# Reading a minibinder's interface with Fur, mutant by mutant

The target is a ferric uptake regulator of the Fur family.

Target sequence: MAQRRNTAQRASILQALEGTDEFLSAQELHTALRGSGSSIGLATVYRALQDMAGGGDLDTVRTPSGEVLYRQCAQPRHHHHLVCRVCGRTQEVEAPSVERWARTVAAEFGYSDINHEVELFGVCPACAAPRVEANTG

Starting minibinder: SPPILSQGEKRAAILEMVRNLWRFVDEQARYYARTYPRARSEEAQDEVLERAERIIDEALAIILSDPNITQEDVERILEESFDRINELLREVFQ

The two are predicted to dock like this:
Amino acid sequence: MAQRRNTAQRASILQALEGTDEFLSAQELHTALRGSGSSIGLATVYRALQDMAGGGDLDTVRTPSGEVLYRQCAQPRHHHHLVCRVCGRTQEVEAPSVERWARTVAAEFGYSDINHEVELFGVCPACAAPRVEANTG
Amino acid sequence: SPPILSQGEKRAAILEMVRNLWRFVDEQARYYARTYPRARSEEAQDEVLERAERIIDEALAIILSDPNITQEDVERILEESFDRINELLREVFQ
Repeated sequence: MAQRRNTAQRASILQALEGTDEFLSAQELHTALRGSGSSIGLATVYRALQDMAGGGDLDTVRTPSGEVLYRQCAQPRHHHHLVCRVCGRTQEVEAPSVERWARTVAAEFGYSDINHEVELFGVCPACAAPRVEANTG
Repeated sequence: SPPILSQGEKRAAILEMVRNLWRFVDEQARYYARTYPRARSEEAQDEVLERAERIIDEALAIILSDPNITQEDVERILEESFDRINELLREVFQ
């Protein structure tokens, strides 16, 4: 019984995330679920999001205050990177419009299980800017 | 006077609190299942999960609704929630 309830709750959360390309907080997601008629509790939304993110099923972004935002992985093994060609600094980036385009192309040609990789090469701010005194304030 | 948490700080604190409380429920449920036959029943497990969810939701509501909450307040609420979950586990599983 507990496993059946968790599966249904997980499905509801994934369905709500599928409706947007934006990253959502647990509270925004809970509000959306309640607006669509779910009686799910906020504690359960947090638990489910943490489990799915820990299993690699969601994209996450952590804010400077430590809050985590969630989005459905469009294709769970996709890596989008921004790479500095001068120093090699690399950061993972989000590309929701590329993900949407890829899904549109797949649907147009009838492909399933599509994936892609996108890397952007440029010059990071540290390598591009003149030396700037650090703000000590 | 202790610093008041920003909304982002509240959400970060809530993330950790909920993770800790659910981890505690899961670990204690496994401990009780080794010791008490009642803890192995689906009915008892469902009751614990339902009541634990309510306990945690109540803690979240207090934190989210209070514009003046501090980290000390969050820690106090966490400890109270652990105590309530402990009592729930004993009541249902023992």

All structures and changes in binding described here are predicted, not measured.

## 1. I56V

I56V ties in silico with the starting design, which remains the reference, meaning the best design so far. On the binder's second helix, valine rests against the target's Ala43 just as isoleucine does, so that contact apparently tolerates a shorter side chain. Elsewhere, binder Asp57 gains packing with Ala43, while binder Leu15 loses touch with target Gln50.

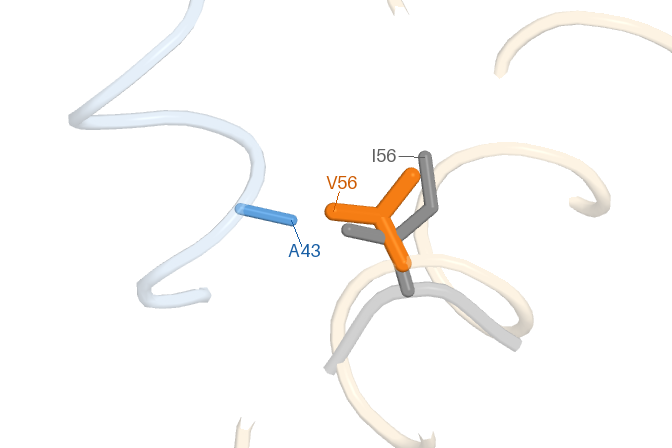
I56V beside target Ala43, with the old side chain in gray, the new one in orange and the target in blue. These views use one predicted model apiece and draw its polar contacts as dashes; the text counts only contacts that most of the models share.

## 2. D57W

The calculation disfavors D57W. The binder's Asp57, on helix 2, sits against target Gly41 and hydrogen-bonds to the backbone of target Leu42 and Ala43. With tryptophan there, the binder cannot be placed reliably. Backbone NH groups at the start of a helix are natural partners for a carboxylate, and a bulky indole probably cannot substitute.

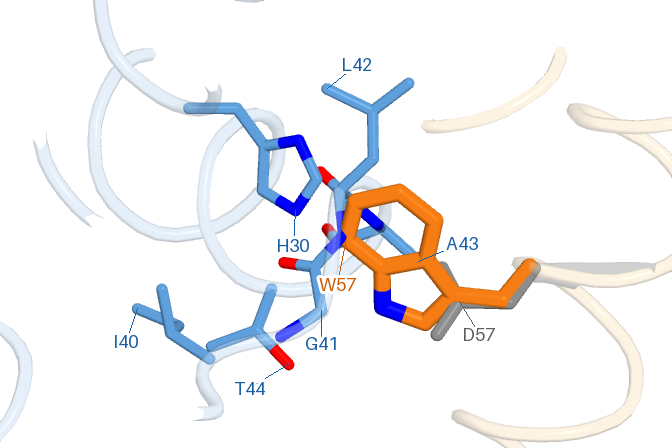
D57W laid onto the reference pose, near target Gly41, Leu42 and Ala43.

## 3. E53N

E53N underperforms in silico. In the reference, Glu53 reaches from binder helix 2 to hydrogen-bond with the target's Thr44. Asparagine is shorter and neutral and may not span the gap, although the mutant's modelled complex is too uncertain to confirm this.

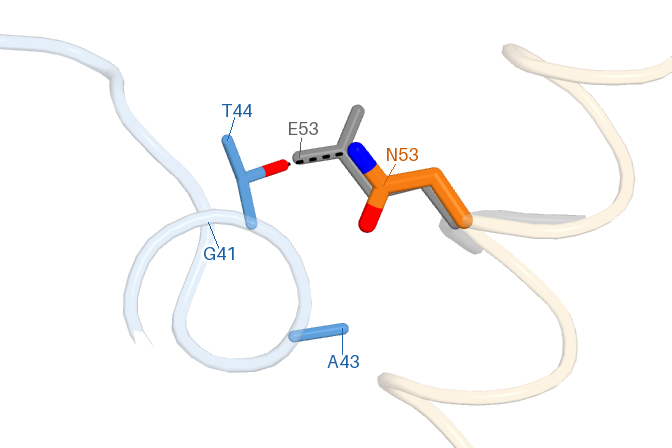
E53N with target Gly41, Ala43 and Thr44.

## 4. L15A

L15A is favored by the calculation and becomes the reference. Leu15, on binder helix 1, lies against the target's Tyr46, Gln50 and Val68. Alanine keeps the Tyr46 contact and a backbone hydrogen bond to Gln50 but gives up the other packing. The contacts alone don't explain the gain; perhaps leucine crowds this spot.

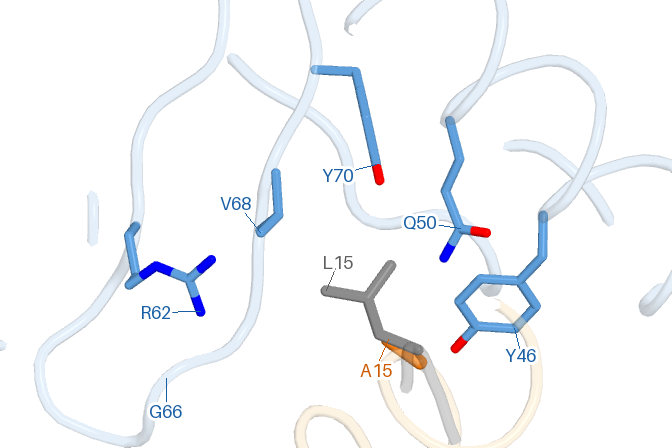
L15A among target residues including Tyr46, Gln50 and Val68.

## 5. D57V

Added to the L15A reference, D57V is strongly disfavored by the calculation. Valine's side chain cannot accept the hydrogen bonds that binder Asp57 takes from the backbone of target Leu42 and Ala43, and no dependable arrangement emerges. Since valine is small, bulk alone seems unlikely to be the trouble at this position.

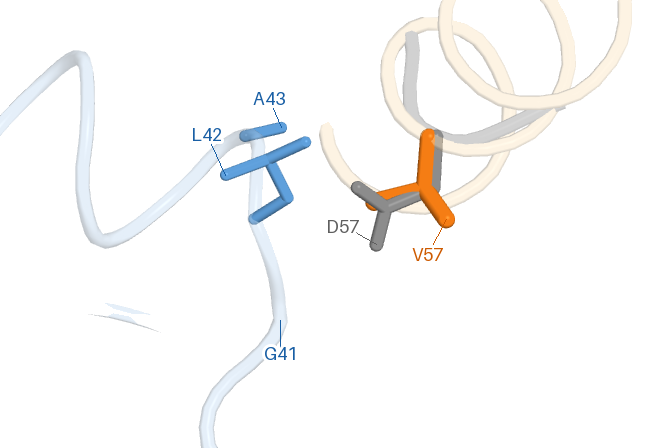
D57V overlaid on the reference pose, beside target Gly41, Leu42 and Ala43.

## 6. D57F

D57F underperforms in silico by a wide margin. Phenylalanine likewise offers the target backbone no partner in place of binder Asp57, and the docking becomes uncertain. Tryptophan, valine and phenylalanine differ in shape but all lack the carboxylate, making its loss the likeliest common cause.

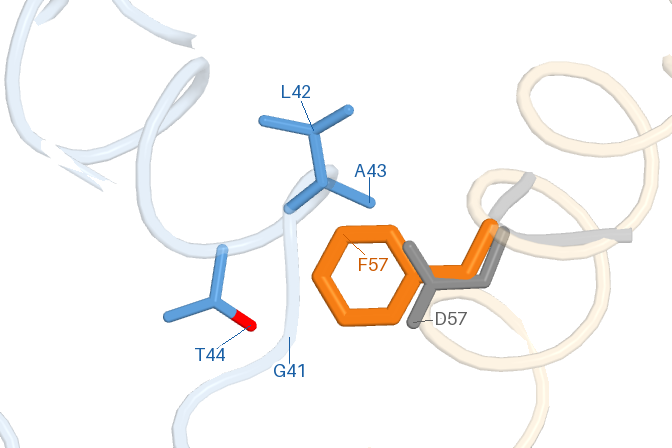
D57F superimposed on the reference pose, with target Gly41 through Thr44.

## 7. G8I

The calculation disfavors G8I. Gly8, on binder helix 1, makes a backbone hydrogen bond to target Ser65, which isoleucine trades for contact with target Cys87. Binder Ala12 now touches Ser65, but binder Ala15 loses its hydrogen bond to target Gln50. A branched side chain may keep the helix from seating as it does with glycine.

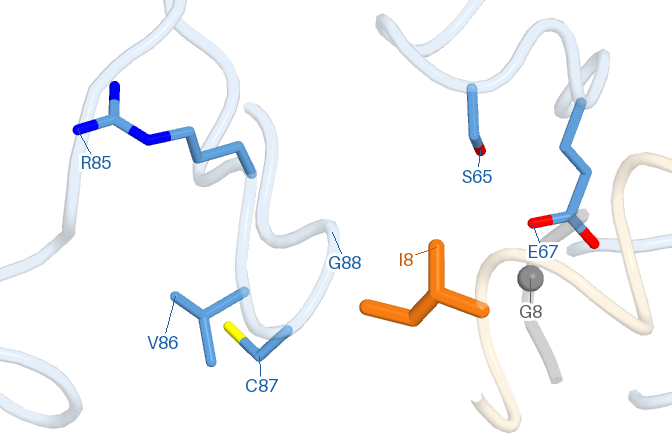
G8I near target Ser65, Glu67 and Cys87.

## 8. V18S

In silico, V18S underperforms badly. Val18, on binder helix 1, leans against the target's Tyr46, and the serine mutant has no trustworthy placement. A small polar side chain is probably a poor replacement for a hydrophobic surface beside this aromatic ring.

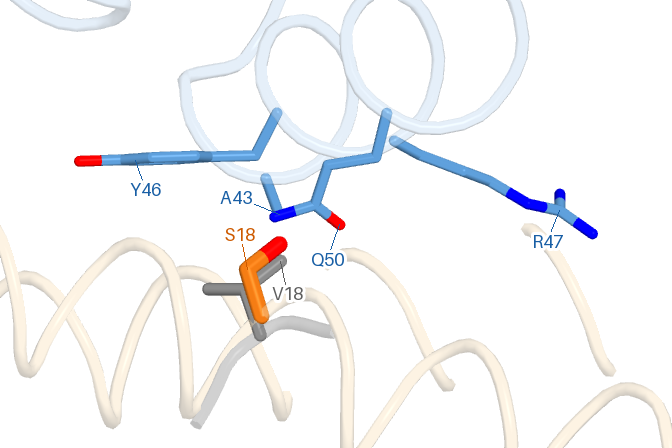
V18S laid onto the reference pose, with target Ala43, Tyr46, Arg47 and Gln50.

## 9. L49E

L49E outperforms the reference in silico and is carried forward with L15A. Leu49, on binder helix 2, only grazes the target's Arg47, whereas glutamate forms a salt bridge with it. The gain plausibly comes from giving that positive charge a complementary partner.

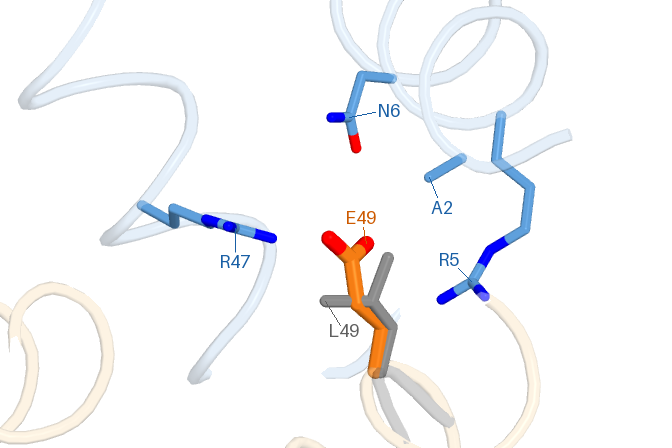
L49E with the old binder laid onto the new pose, near target Ala2, Arg5, Asn6 and Arg47.

## 10. R11K

R11K makes little difference to the calculation and is not kept. Arg11, on binder helix 1, contacts target Gln27 and forms a salt bridge with target Glu67. Lysine retains only packing against Glu67, which suggests that the bridge adds little to predicted binding.

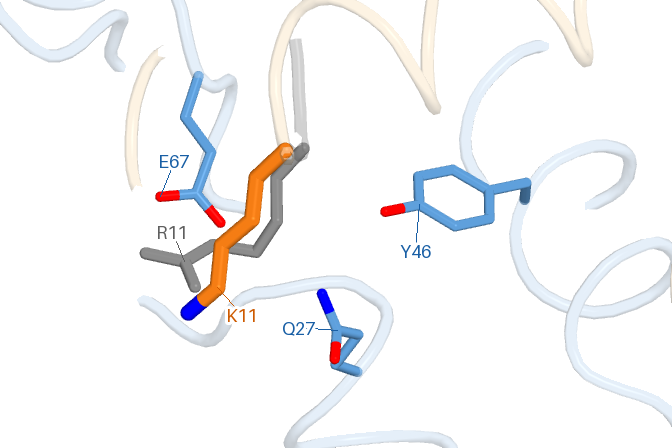
R11K with target Gln27, Tyr46 and Glu67.

## 11. I56M

The calculation favors I56M, which joins L15A and L49E in the reference. Methionine meets target Ala43, as isoleucine and valine do. The new contacts arise elsewhere on binder helix 2: Glu42 forms a salt bridge with target Arg4, Gln45 touches target Met1, and Glu53 settles against target Gly41. A flexible, unbranched side chain may let the helix seat better than either beta-branched residue allows.

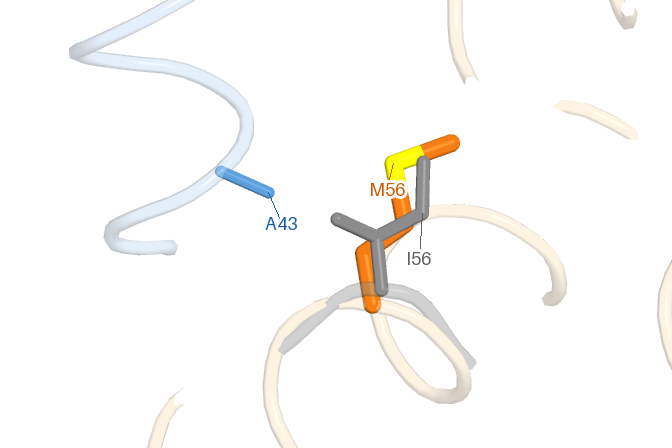
I56M beside target Ala43.

## 12. D46L

D46L comes out level in silico, so the reference stands. On binder helix 2, Asp46's salt bridge with target Arg4 gives way to leucine lying against target Arg5. Arginine has a hydrocarbon stem as well as a charged tip, so the new packing might offset the lost bridge.

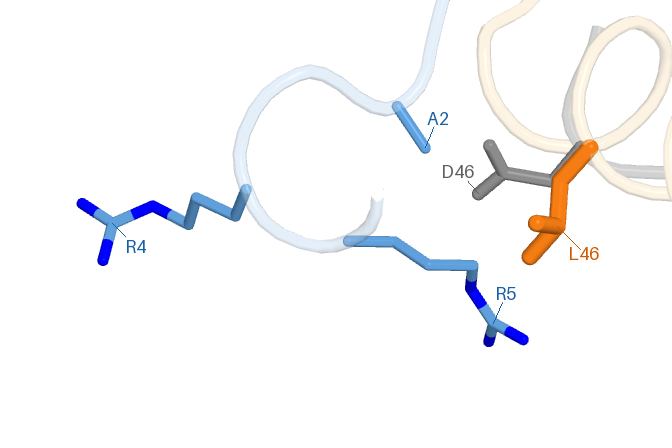
D46L with target Ala2, Arg4 and Arg5.

## 13. Q7E

The calculation is indifferent to Q7E, and it is left behind. Neither glutamine nor glutamate at this position on binder helix 1 keeps a consistent contact with the target, which fits the neutral result.

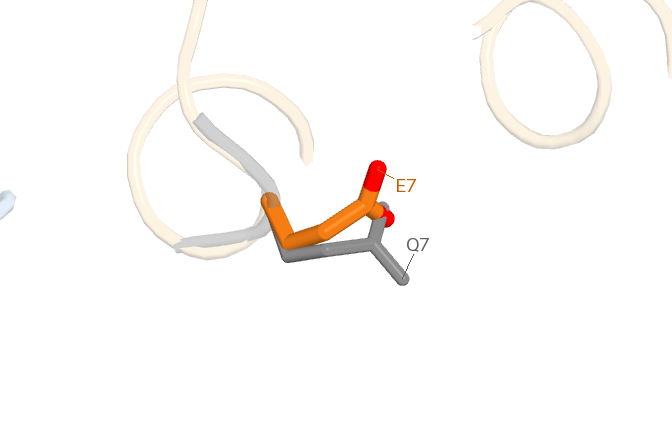
Q7E, with no target residue near enough to draw.

## 14. W22Q

W22Q is heavily disfavored by the calculation. Trp22, on binder helix 1, hydrogen-bonds to the backbone of target Ala43 and lies against target Arg47. Glutamine keeps only the Arg47 contact.

The changes spread. Binder Val18 and Glu53 pick up contacts with Arg47, but binder Asp26 and Glu42 lose their salt bridges to target Arg47 and Arg4, and binder Gln45 leaves target Met1. The rigid indole appears to organize its surroundings in a way that flexible glutamine cannot.

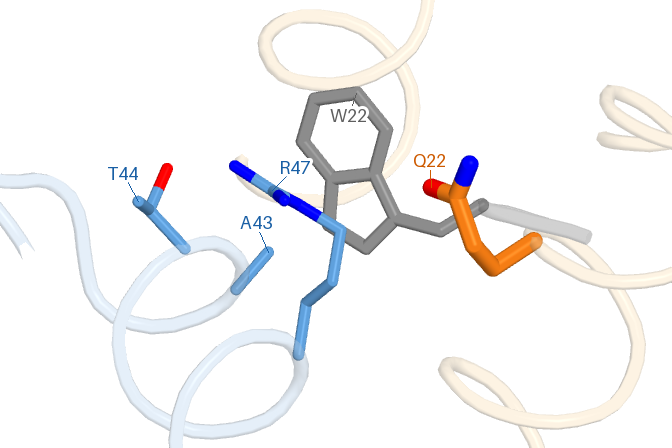
W22Q with target Ala43, Thr44 and Arg47.

## 15. V18Y

V18Y greatly underperforms in silico. In the current reference, binder Val18 nestles against target Ala43 and Tyr46; with tyrosine, the complex cannot be modelled with confidence. Taken with the serine result, this suggests a snug site that needs a side chain both compact and nonpolar.

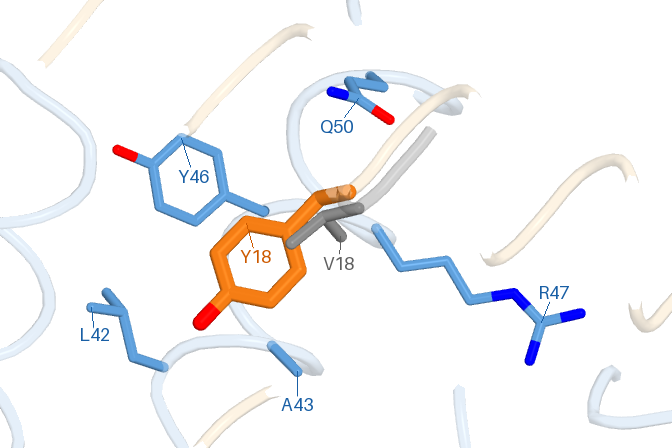
V18Y among target residues including Ala43, Tyr46 and Arg47.

## 16. Q45A

Q45A is neither favored nor disfavored by the calculation, and Gln45 stays. Shortening this side chain on binder helix 2 reduces its packing with target Met1 to a glancing touch. That contact with the target's very tip seems dispensable.

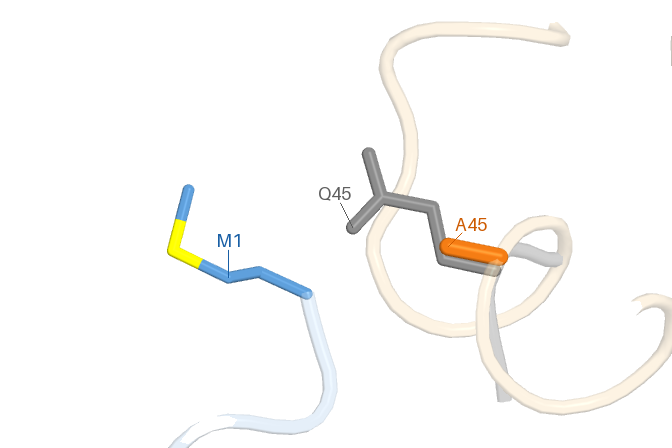
Q45A beside target Met1.

## 17. E50Y

E50Y roughly matches the reference in silico and is not adopted. Glu50, on binder helix 2, merely brushes target Arg5, and tyrosine finds no lasting partner. There is apparently little interaction here to lose.

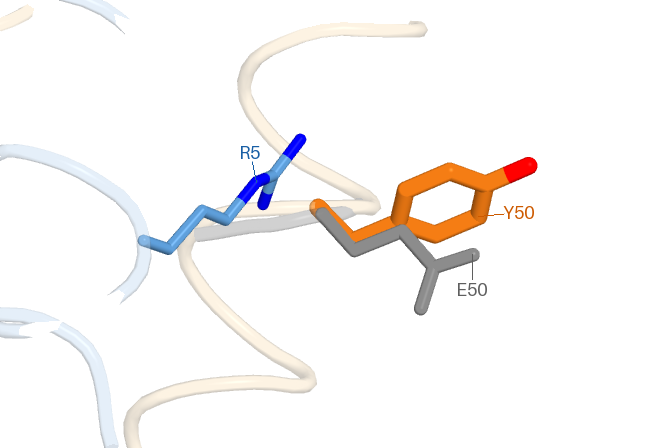
E50Y near target Arg5.

## 18. R19E

Predicted binding is about unchanged by R19E, so the reference holds. Either side chain rests against target Gln50 from binder helix 1, suggesting that charge matters little there. The contacts of binder Glu42 and Gln45 with target Arg4 and Met1 disappear without an evident net cost.

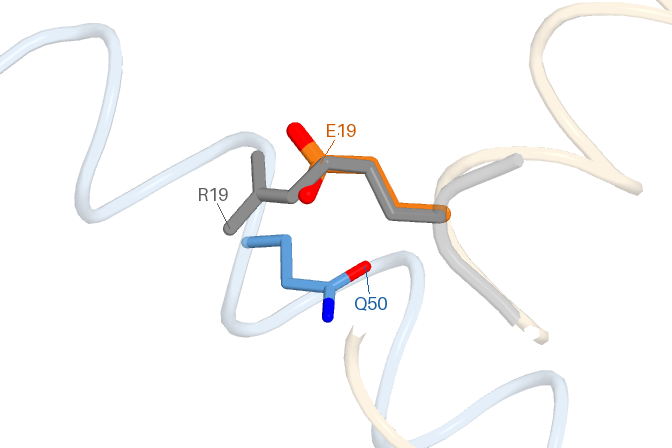
R19E beside target Gln50.

## What this target wants from a binder

The best design overall carries L15A, L49E and I56M, and it far outperforms the start in silico, with a confidently predicted interface.

Final sequence: SPPILSQGEKRAAIAEMVRNLWRFVDEQARYYARTYPRARSEEAQDEVEERAERIMDEALAIILSDPNITQEDVERILEESFDRINELLREVFQ

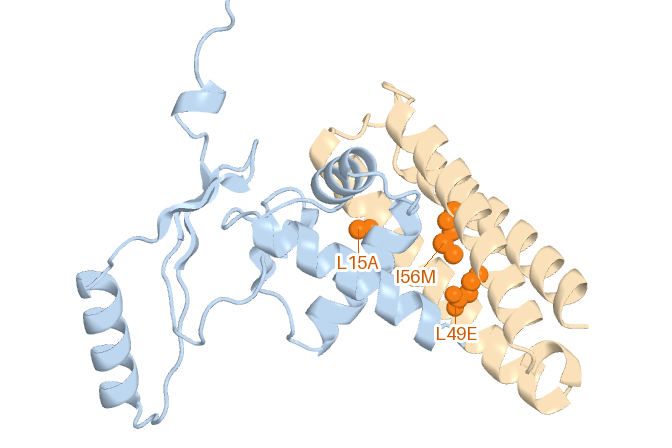
The whole final complex, with the target in pale blue, the binder in pale orange and the side chains that differ from the start as orange spheres.

The predictions favor two binder helices gathered around the target helix that runs from Leu42 through Gln50. On binder helix 1, that means small residues at Gly8 and Ala15, a compact hydrophobe at Val18 against target Ala43 and Tyr46, and Trp22 to combine a hydrogen bond to the target backbone with packing against target Arg47.

On binder helix 2, they favor well-placed acids. Asp57 hydrogen-bonds to the backbone of target Leu42 and Ala43, Glu53 reaches target Gly41 and Thr44, and Glu49 pairs with target Arg47 and, in the final model, Arg5. Methionine is preferred to isoleucine at binder position 56.

The changes to avoid, by these predictions, are replacing the binder's Asp57 with a hydrophobe, shortening Glu53 to asparagine, swapping Trp22 for glutamine, putting serine or tyrosine at position 18, and placing large branched residues at 8 or 15. Binder positions 7, 11, 19, 45, 46 and 50 look more forgiving, though each is tested with only a single substitution.